Scientist: The target is a response regulator receiver domain-containing protein from Chitinophaga: MPYRCAIVDDEPLAVELLSNYLGSIDRVELIMTTDKLQGVEQLISENKVDLILLDVNLKGVKRDSINLLLRKKNCHFIIVTAYPLSYIKDITIGPDHGYLAKPVSFTRFQQEVKKILGIQV

The starting antibody Fv, numbered sequentially along each chain, is: VH: EVQLVESGGGLVKPGGSLRLSCAASGFTFKPYFMHWVRQTPEKRLEWVATIDTNSQNKYFPDSVKGRFTISRDNAKNSLYLQMNSLRAEDTAVYYCARLYINIDEGITPGFAVWGQGTTVTVSS VL: DIVMTQTPLSLSVTPGQPASISCKSSQRLVDSYGNNLLNWYLQKPGQSPQLLIYYASNRFSGVPDRFSGSGSGTDFTLKISRVEAEDVGVYYCMQTRQSSRTFGGGTKVEIK

Folding the sequences together gives this model.
């Protein structure tokens, strides 16, 4: 059974790129893209998602809401952002979270997804 | 070689319907968003539809929303545009297109691959 | 929708001479990463459009270096340093800042 993945990003080109990258990896399946946290909160509560690719710079979304989302333990998160970790100090990123700085190469993307999901390369 | 080939254009009366097809070859089709762009007789270019990789999200401008439907069959490497309630202003050459994505450079934010187009004429 | 205004509507150019095309948008085309989401296309007679420039100034693969793009925000320019016969056609700018992509009205370039 493939891992079920969602993308949370409000930039259409970012969504298009990440969708392409996920579609090029075996054993993962894109099940949702959304520009709102509410879209994935229901999937998490229903245990219907395994991995969320999350942009922390969503318009109109408070950093506290991002931090509350990142505390969920029944799915994995990869932060995908244009900023180095040092620039997003008000987001609490734990050791179990992945991180990808834009621009994202496919090689780095694949490595991070496989690492976070525990897939052997 | 990467190719997109449109078909299904023709002459149709106002209020009628047509279904356009786009056959893709030379690349792995499934992971790409696909787009339709039309060119009017006045040579204006207009984006008319986008579909994501798994047909979950579909996007249209207000001028065609509710009249056009986009779909894809990933097993057949095919993209479709169903056009209903056609109007004279829908007369155009219809192209399918996709963006370019490079493993090292990421996404080129423009229509880098185009088909040759198929002509739709809506006339009494 | 973002309105894209191109000028001039047409150019008649002696071979070997420069050409310049302006594109202005009704809204800023800069994304949160600082990229200007403005493309230029050329449609040669009888052909489909072809991508020339993306991110306002980046040449797409295979595009000759006589084509250059510049500008930021709402004001963009395509320059051809030495027009050749093969450059004849209609040039379009396009914004992709929004999902609802919009094109300029086109600029026809002819050899005189």
């Amino acid at each position: 059974m493939p891992y079920r993945c969602a993308i949370v990003d409000d930039e259409p080109l970012a969504v298009e790129l990440l969708s392409n990258y996920l579609g090029s990896i075996d054993r993962v399946e894109l099940i949702m893209t959304t520009d709102k946290l509410q879209g994935v909160e229901q999937l998490i509560s229903e245990n219907k998602v395994d991995l969320i690719l999350l942009d922390v710079n969503l318009k109109g979304v408070k950093r506290d809401s991002i931090n509350l989302l990142l505390r969920k333990k029944n799915c994995h998160f990869i932060i995908v952002t244009a900023y180095p970790l040092s620039y997003i100090k008000d987001i609490t990123i734990g050791p179990d979270h992945g991180y990808l700085a834009k621009p994202v190469s496919f090689t780095r993307f694949q490595q991070e997804v496989k690492k976070i999901l525990g897939i052997q390369v | 070689e990467v190719q997109l080939v449109e078909s299904g254009g023709g002459l149709v009366k106002p209020g009628g319907s047509l279904r356009l097809s786009c056959a893709a070859s030379g690349f792995t089709f499934k992971p790409y968003f696909m787009h339709w762009v039309r060119q009017t007789p006045e040579k204006r270019l207009e984006w008319v539809a986008t579909i994501d990789t798994n047909s979950q999200n579909k996007y249209f401008p207000d001028s065609v929303k509710g009249r056009f439907t986009i779909s894809r069959d990933n097993a057949k490497n095919s993209l479709y545009l169903q056009m209903n309630s056609l109007r004279a202003e829908d007369t155009a050459v219809y192209y399918c297109a996709r963006l370019y994505i490079n493993i090292d450079e990421g996404i080129t934010p423009g229509f880098a691959v185009w088909g040759q187009g198929t002509t739709v004429t809506v006339s009494s | 929708d973002i309105v894209m205004t191109q000028t001039p509507l047409s150019l008649s150019v002696t071979p070997g001479q420069p050409a310049s095309i302006s594109c202005k948008s009704s809204q800023r085309l800069v994304d949160s990463y600082g990229n200007n989401l403005l493309n230029w296309y050329l449609q040669k007679p009888g052909q489909s459009p072809q991508l020339l420039i993306y991110y306002a100034s980046n040449r797409f693969s295979g595009v000759p270096d006589r084509f250059s793009g510049s500008g930021s925000g709402t004001d963009f320019t395509l320059k051809i340093s030495r027009v050749e016969a093969e450059d004849v056609g209609v040039y379009y700018c396009m914004q992709t800042r929004q999902s609802s992509r919009t094109f300029g009205g086109g600029t026809k370039v002819e050899i005189k």

Every structure and effect we discuss is predicted, and none comes from measurement.

Heavy-chain G106 grazes target L17 and Y21, and light-chain S32 hydrogen-bonds to target E11. Would heavy-chain G106K + light-chain S32N hurt binding?

Colleague: Yes, it's predicted to hurt. The lysine rests against target P103 and the asparagine keeps the E11 bond, but heavy-chain I107 loses target E16. Replacing a flexible glycine may disturb the loop, though either substitution could be responsible.

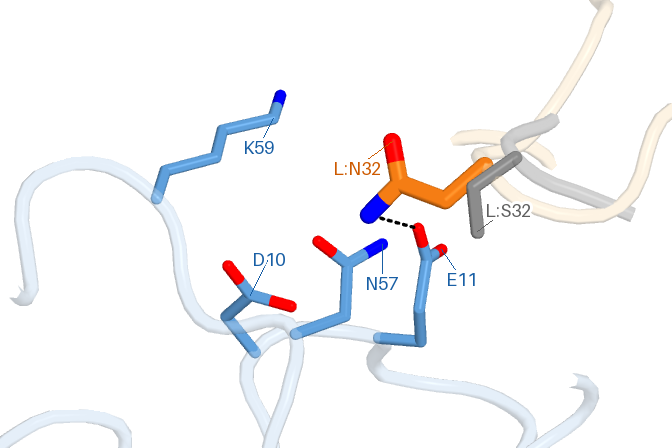
Light-chain S32N near target D10, E11, N57 and K59, with the old side chain gray, the new one orange and the target's residues blue. Here and below, any dashes link polar atoms that lie close in one sampled model; the text follows the consensus of the predictions, so the two can differ.

Scientist: Heavy-chain F33 lies against target V15, E16 and S19. Is the F33R variant a worse binder than the starting design?

Colleague: Yes, it is predicted to be worse. Arginine keeps only the E16 contact. The flat ring probably covers this helix better than a flexible, charged side chain does.

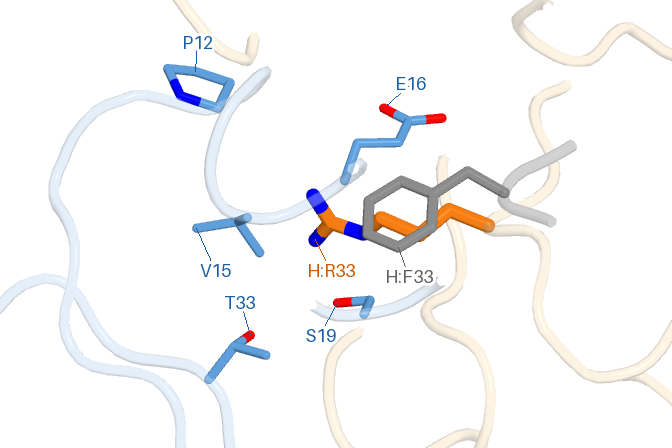
Heavy-chain F33R near target V15, E16 and S19.

Scientist: Heavy-chain Y32 just reaches target N20, and light-chain D31 just reaches target E11. Should I worry that heavy-chain Y32L + light-chain D31R might wreck binding?

Colleague: Yes, binding is predicted to worsen greatly. The arginine forms a salt bridge with target D10, but heavy-chain P31 loses its packing against target N20, and heavy-chain H35 its hydrogen bond to target E16. An attractive new charge pair doesn't guarantee a better variant.

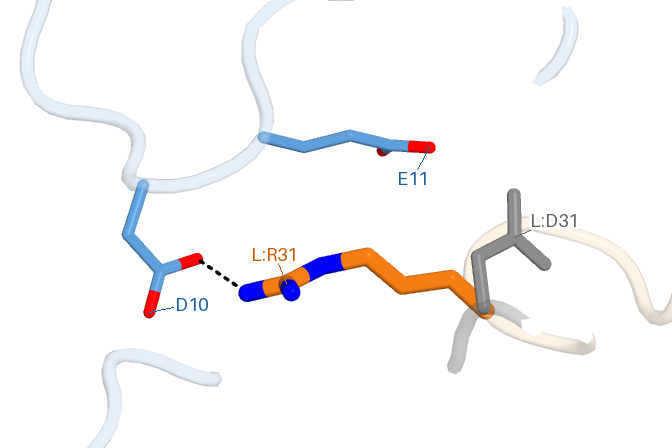
Light-chain D31R beside target D10 and E11.

Scientist: Heavy-chain N54 hydrogen-bonds to the backbone of target L30. Does N54I tend to improve or spoil binding?

Colleague: It is predicted to improve it. Isoleucine nestles against target L30 and I31. That hydrophobic contact seems to outweigh losing the backbone bond, along with the contacts of heavy-chain F33 with target S19 and heavy-chain H35 with target E16. This becomes the working design, which we build on.

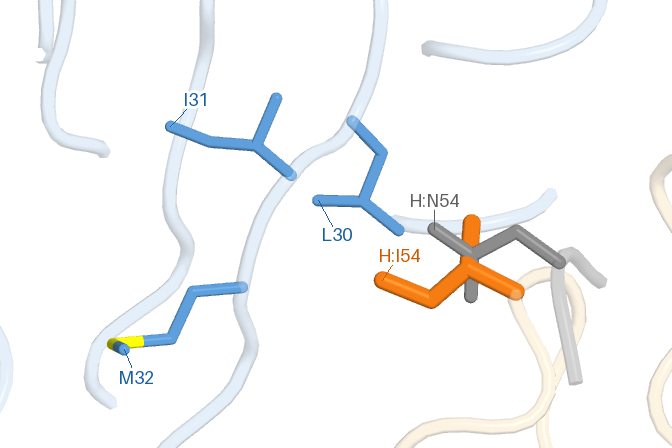
Heavy-chain N54I beside target L30, I31 and M32.

Scientist: Heavy-chain Y32 skims target N20, while its neighbor F33 covers target V15 and E16. Would heavy-chain Y32A + F33Y hurt?

Colleague: Yes, weaker binding is expected. The new tyrosine keeps E16 but loses V15. Its hydroxyl may fit poorly, or alanine may leave the loop less supported.

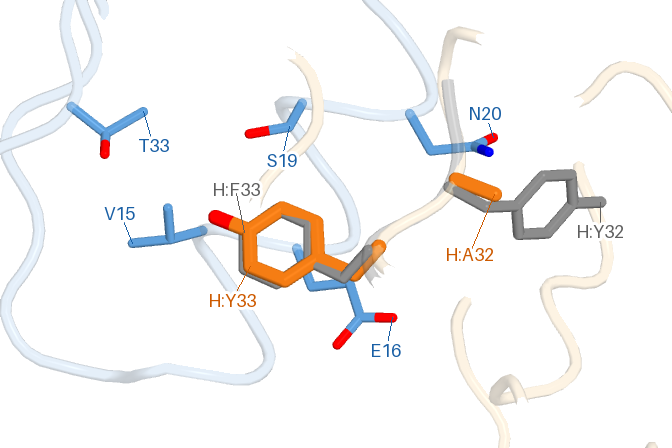
Heavy-chain Y32A + F33Y near target V15, E16, S19 and N20.

Scientist: Heavy-chain I101 sits against target L17 and N20, and light-chain R101 now only brushes target L13 and E16. Is heavy-chain I101K + light-chain R101W worse than the working design?

Colleague: Yes, it is predicted to be far worse. The antibody can't be placed reliably on the target, so there are no contacts to interpret. Putting a charge where isoleucine was packed is one possible cause.

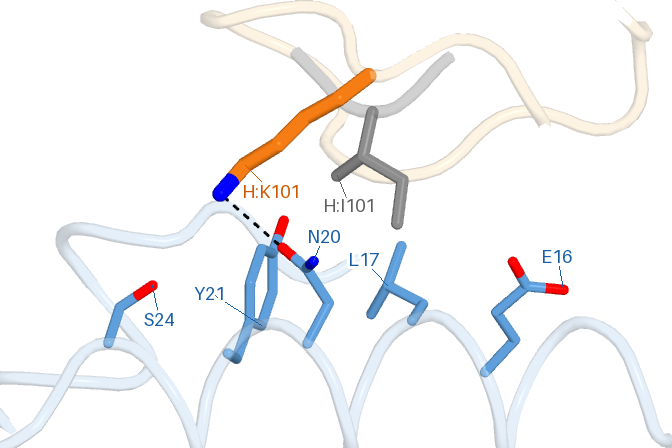
Heavy-chain I101K with target L17, N20 and Y21.

Scientist: Back to heavy-chain Y32, at the edge of target N20, and heavy-chain F33, on target V15 and E16. Should Y32Q + F33L worry me?

Colleague: Yes, predicted binding falls sharply. Leucine loses V15, as arginine and tyrosine did, which suggests phenylalanine fits that spot particularly well. The glutamine may share the blame.

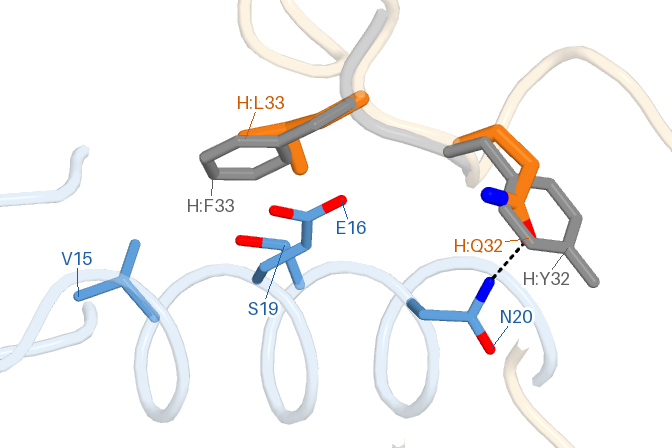
Heavy-chain Y32Q + F33L near target V15, E16, S19 and N20.

Scientist: Heavy-chain P31 touches target N20 and G23, with a backbone hydrogen bond to N20. Heavy-chain I103 lies against target F106, their backbones hydrogen-bonded. Does P31E + I103R improve or spoil binding?

Colleague: It is expected to improve it, and both substitutions join the working design. Those contacts survive, and the glutamate also reaches target S24. The arginine hydrogen-bonds to target N20 and S24 and lies along Y21. Its long stem and polar tip plausibly suit this mixed aromatic and polar patch, though the credit belongs to the pair.

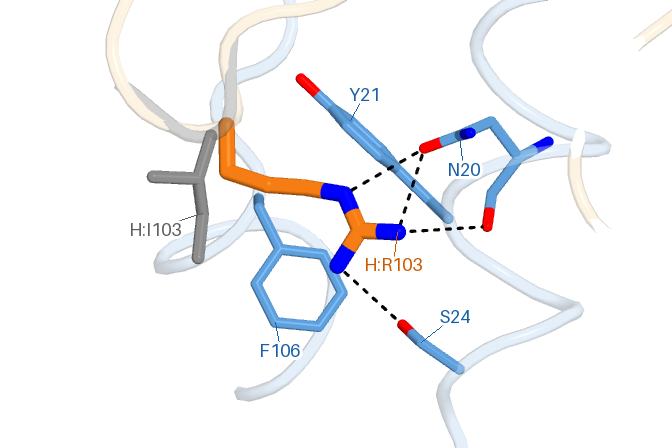
Heavy-chain I103R among target N20, Y21, S24 and F106.

Scientist: Heavy-chain E31 now meets target N20, G23 and S24, and heavy-chain I101 meets N20. Would E31N + I101Y hurt?

Colleague: No, the prediction shows no real effect. Asparagine hydrogen-bonds to target S24 and tyrosine adds target L17, but heavy-chain R103 loses an N20 hydrogen bond and its contact with target Y21. Gains and losses seem to cancel, and the working design stays.

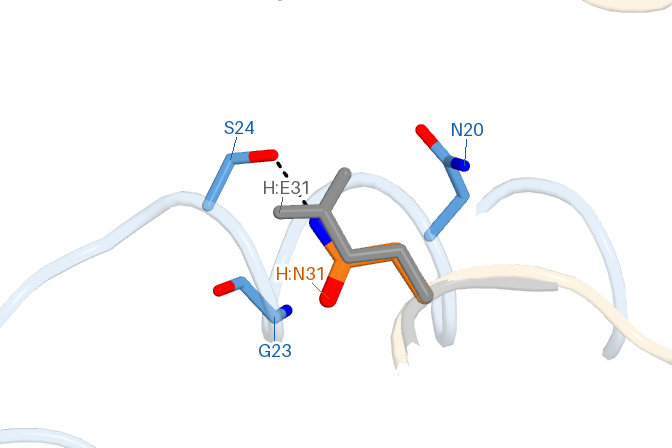
Heavy-chain E31N beside target N20, G23 and S24.

Scientist: Heavy-chain T108 has no consistent contact with the target. Is the T108V variant worse?

Colleague: No, it is modelled as equivalent and isn't kept. Valine doesn't engage the target either, and the similar shape probably makes the swap harmless.

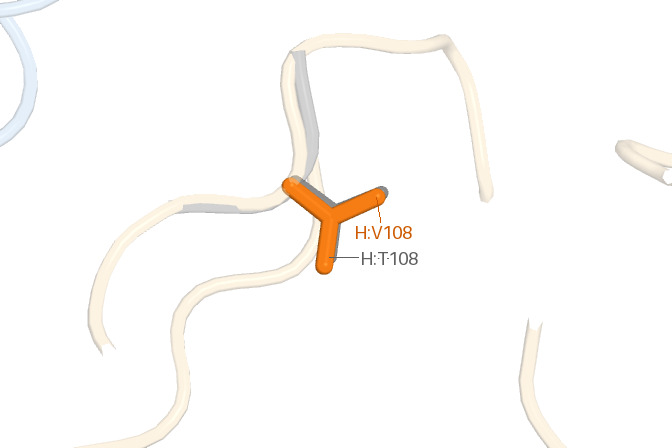
Heavy-chain T108V, with no target residue close enough to draw.

Scientist: Heavy-chain Y32 grazes target N20, and heavy-chain T53 grazes target S19 and L30. I'm worried Y32T + T53D might wreck binding. Should I be?

Colleague: Yes, binding is predicted to be much worse. The new threonine loses touch with the target, the aspartate remains marginal, and heavy-chain E31 no longer packs against N20. These small shifts don't explain so large a drop.

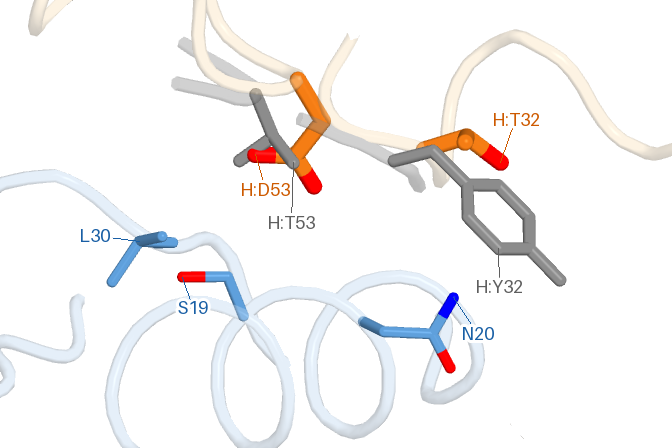
Heavy-chain Y32T + T53D near target S19, N20 and L30.

Scientist: Light-chain Y33 rests on target A82 and K102. With that same lightly engaged threonine replaced, does heavy-chain T53D + light-chain Y33I improve or spoil binding?

Colleague: It is predicted to do neither, so neither substitution is kept. Isoleucine retains both contacts and adds target P103, while heavy-chain R103 loses its backbone bond to target F106. T53D being tolerated here casts suspicion on heavy-chain Y32T in the previous variant.

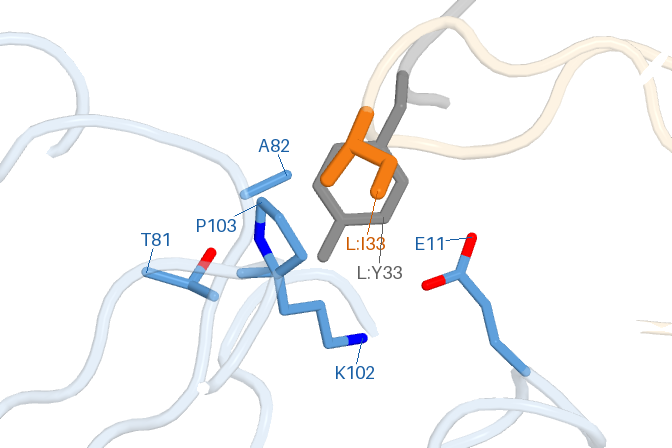
Light-chain Y33I near target A82, K102 and P103.

Scientist: Heavy-chain I54 contacts target L30 and I31. Heavy-chain Q56 lies on target M32 and hydrogen-bonds to the backbone of target T33. Would I54W + Q56F hurt?

Colleague: Yes, it's predicted to hurt badly. Tryptophan keeps only L30, and phenylalanine makes no lasting contact. The rings may be too bulky for this stretch of strand, and phenylalanine's side chain cannot replace glutamine's hydrogen bond.

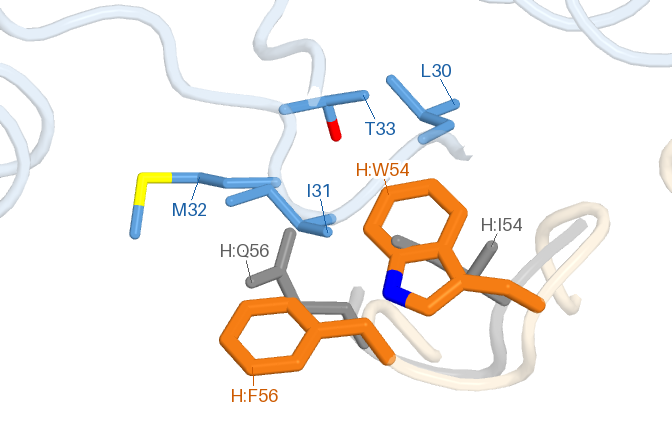
Heavy-chain I54W + Q56F along target L30, I31, M32 and T33.

Scientist: Light-chain R101 brushes target L13 and E16. Is R101W alone worse than the working design?

Colleague: No, predicted binding is equivalent, and arginine stays. Tryptophan settles against L13, while heavy-chain I107 loses target L13 and E16, perhaps an even trade. That points to heavy-chain I101K as the trouble in the earlier pairing, although the working design has changed since.

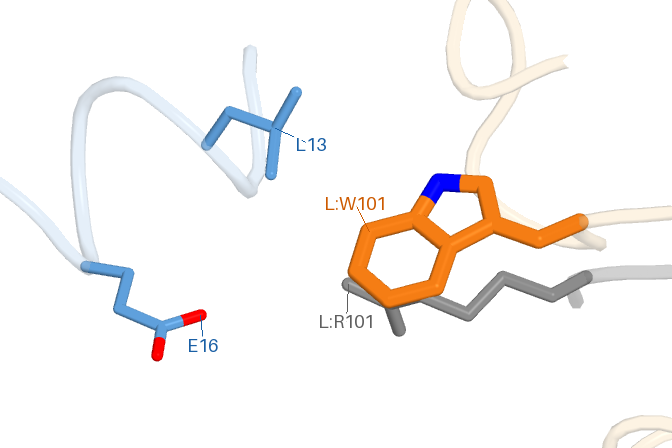
Light-chain R101W beside target L13 and E16.

Scientist: Heavy-chain Y32 makes only glancing contact with target N20. Should I worry about Y32S on its own?

Colleague: Yes, binding is predicted to worsen. Serine has no stable target contact, but there was little to lose. Every variant replacing this tyrosine fares worse, so I infer that its ring supports the loop carrying heavy-chain positions 31 and 33.

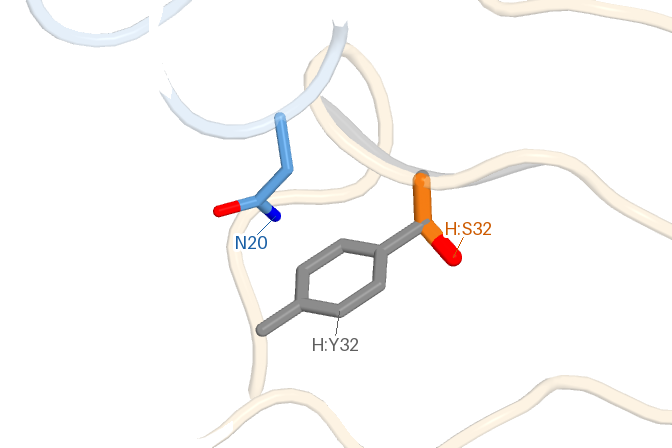
Heavy-chain Y32S near target N20.

Scientist: Heavy-chain I107 touches target L13, E16 and L17, and light-chain Y33 touches target A82 and K102. Does heavy-chain I107V + light-chain Y33V improve or spoil binding?

Colleague: It improves predicted binding, and both enter the working design. Heavy-chain V107 keeps only L17, while light-chain V33 meets target K102 and P103. Heavy-chain H35 regains its E16 hydrogen bond and light-chain S32 adds a backbone bond to target E11, though heavy-chain R103 loses its backbone bond to target F106. Smaller side chains may let neighbors settle better, but neither substitution is tested alone.

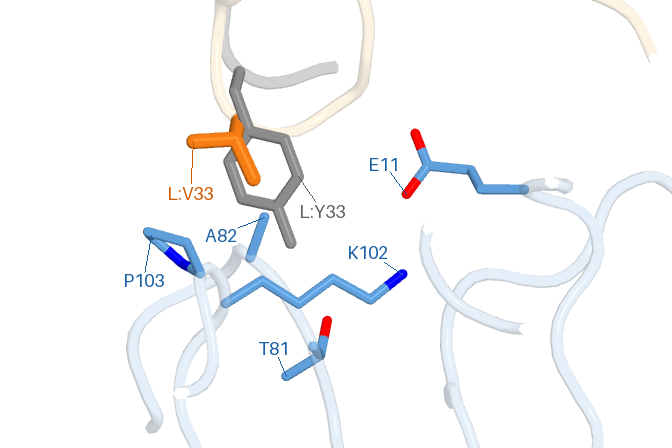
Light-chain Y33V near target E11, A82, K102 and P103.

Scientist: Heavy-chain R103 hydrogen-bonds to target N20 and S24 and lies against Y21 and F106. Light-chain Y55 has no regular target partner. Would heavy-chain R103Y + light-chain Y55N hurt?

Colleague: No, little effect is expected, and the working design stands. The new tyrosine keeps N20, Y21 and F106, losing S24 but restoring the F106 backbone bond. The asparagine stays out of contact. Tyrosine, like arginine, offers a broad surface with a polar tip, which may explain the tie.

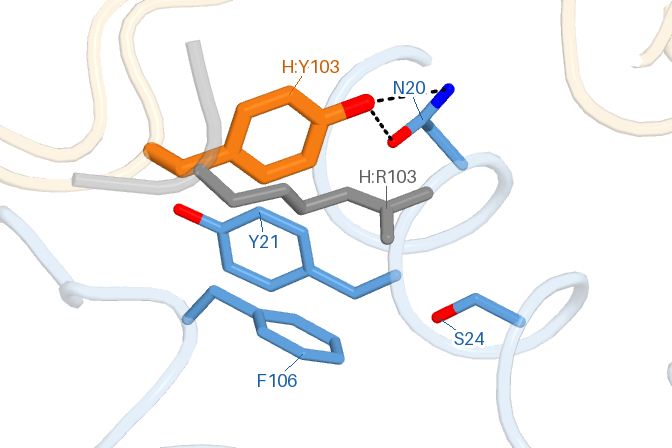
Heavy-chain R103Y among target N20, Y21, S24 and F106.

Scientist: Which design comes out best overall?

Colleague: The one with heavy-chain P31E + N54I + I103R + I107V and light-chain Y33V. It is predicted to bind far better than the start, with a confidently modelled interface: VH: EVQLVESGGGLVKPGGSLRLSCAASGFTFKEYFMHWVRQTPEKRLEWVATIDTISQNKYFPDSVKGRFTISRDNAKNSLYLQMNSLRAEDTAVYYCARLYINRDEGVTPGFAVWGQGTTVTVSS VL: DIVMTQTPLSLSVTPGQPASISCKSSQRLVDSVGNNLLNWYLQKPGQSPQLLIYYASNRFSGVPDRFSGSGSGTDFTLKISRVEAEDVGVYYCMQTRQSSRTFGGGTKVEIK

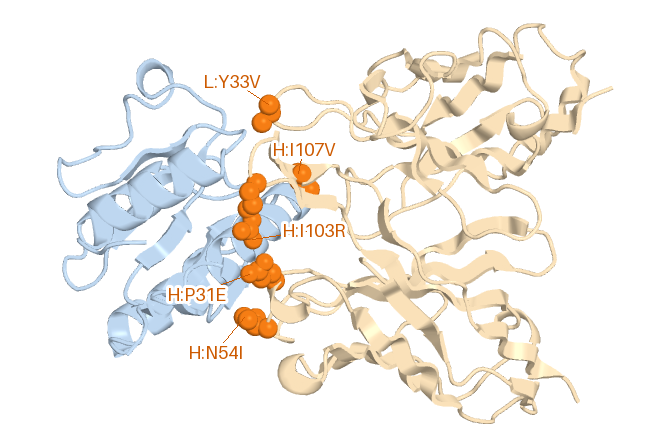
The whole final complex, with the target pale blue, the binder pale orange and side chains that differ from the start as orange spheres.

Scientist: So what does this target want from a binder?

Colleague: The predictions favor close coverage of the target helix running from P12 to S24. That means phenylalanine at heavy-chain 33 over target V15, with heavy-chain H35 and the replaceable light-chain R101 as polar partners for target E16. Target L13 and L17 take compact nonpolar residues: light-chain L37 and heavy-chain P109 and V107. Heavy-chain 103 suits a large, polar-tipped side chain spanning target N20, Y21 and F106, while heavy-chain 31 accepts glutamate or asparagine near target S24.

On either side, they favor isoleucine at heavy-chain 54 against target L30 and I31, and hydrogen bonds from heavy-chain Q56 and N57 to target T33. A small branched side chain at light-chain 33 does well by target K102 and P103, at least alongside heavy-chain V107.

In the heavy chain, they argue against replacing F33, putting bulky rings at 54 and 56 together, and probably lysine at 101. They also favor keeping heavy-chain Y32, however little of the target it touches.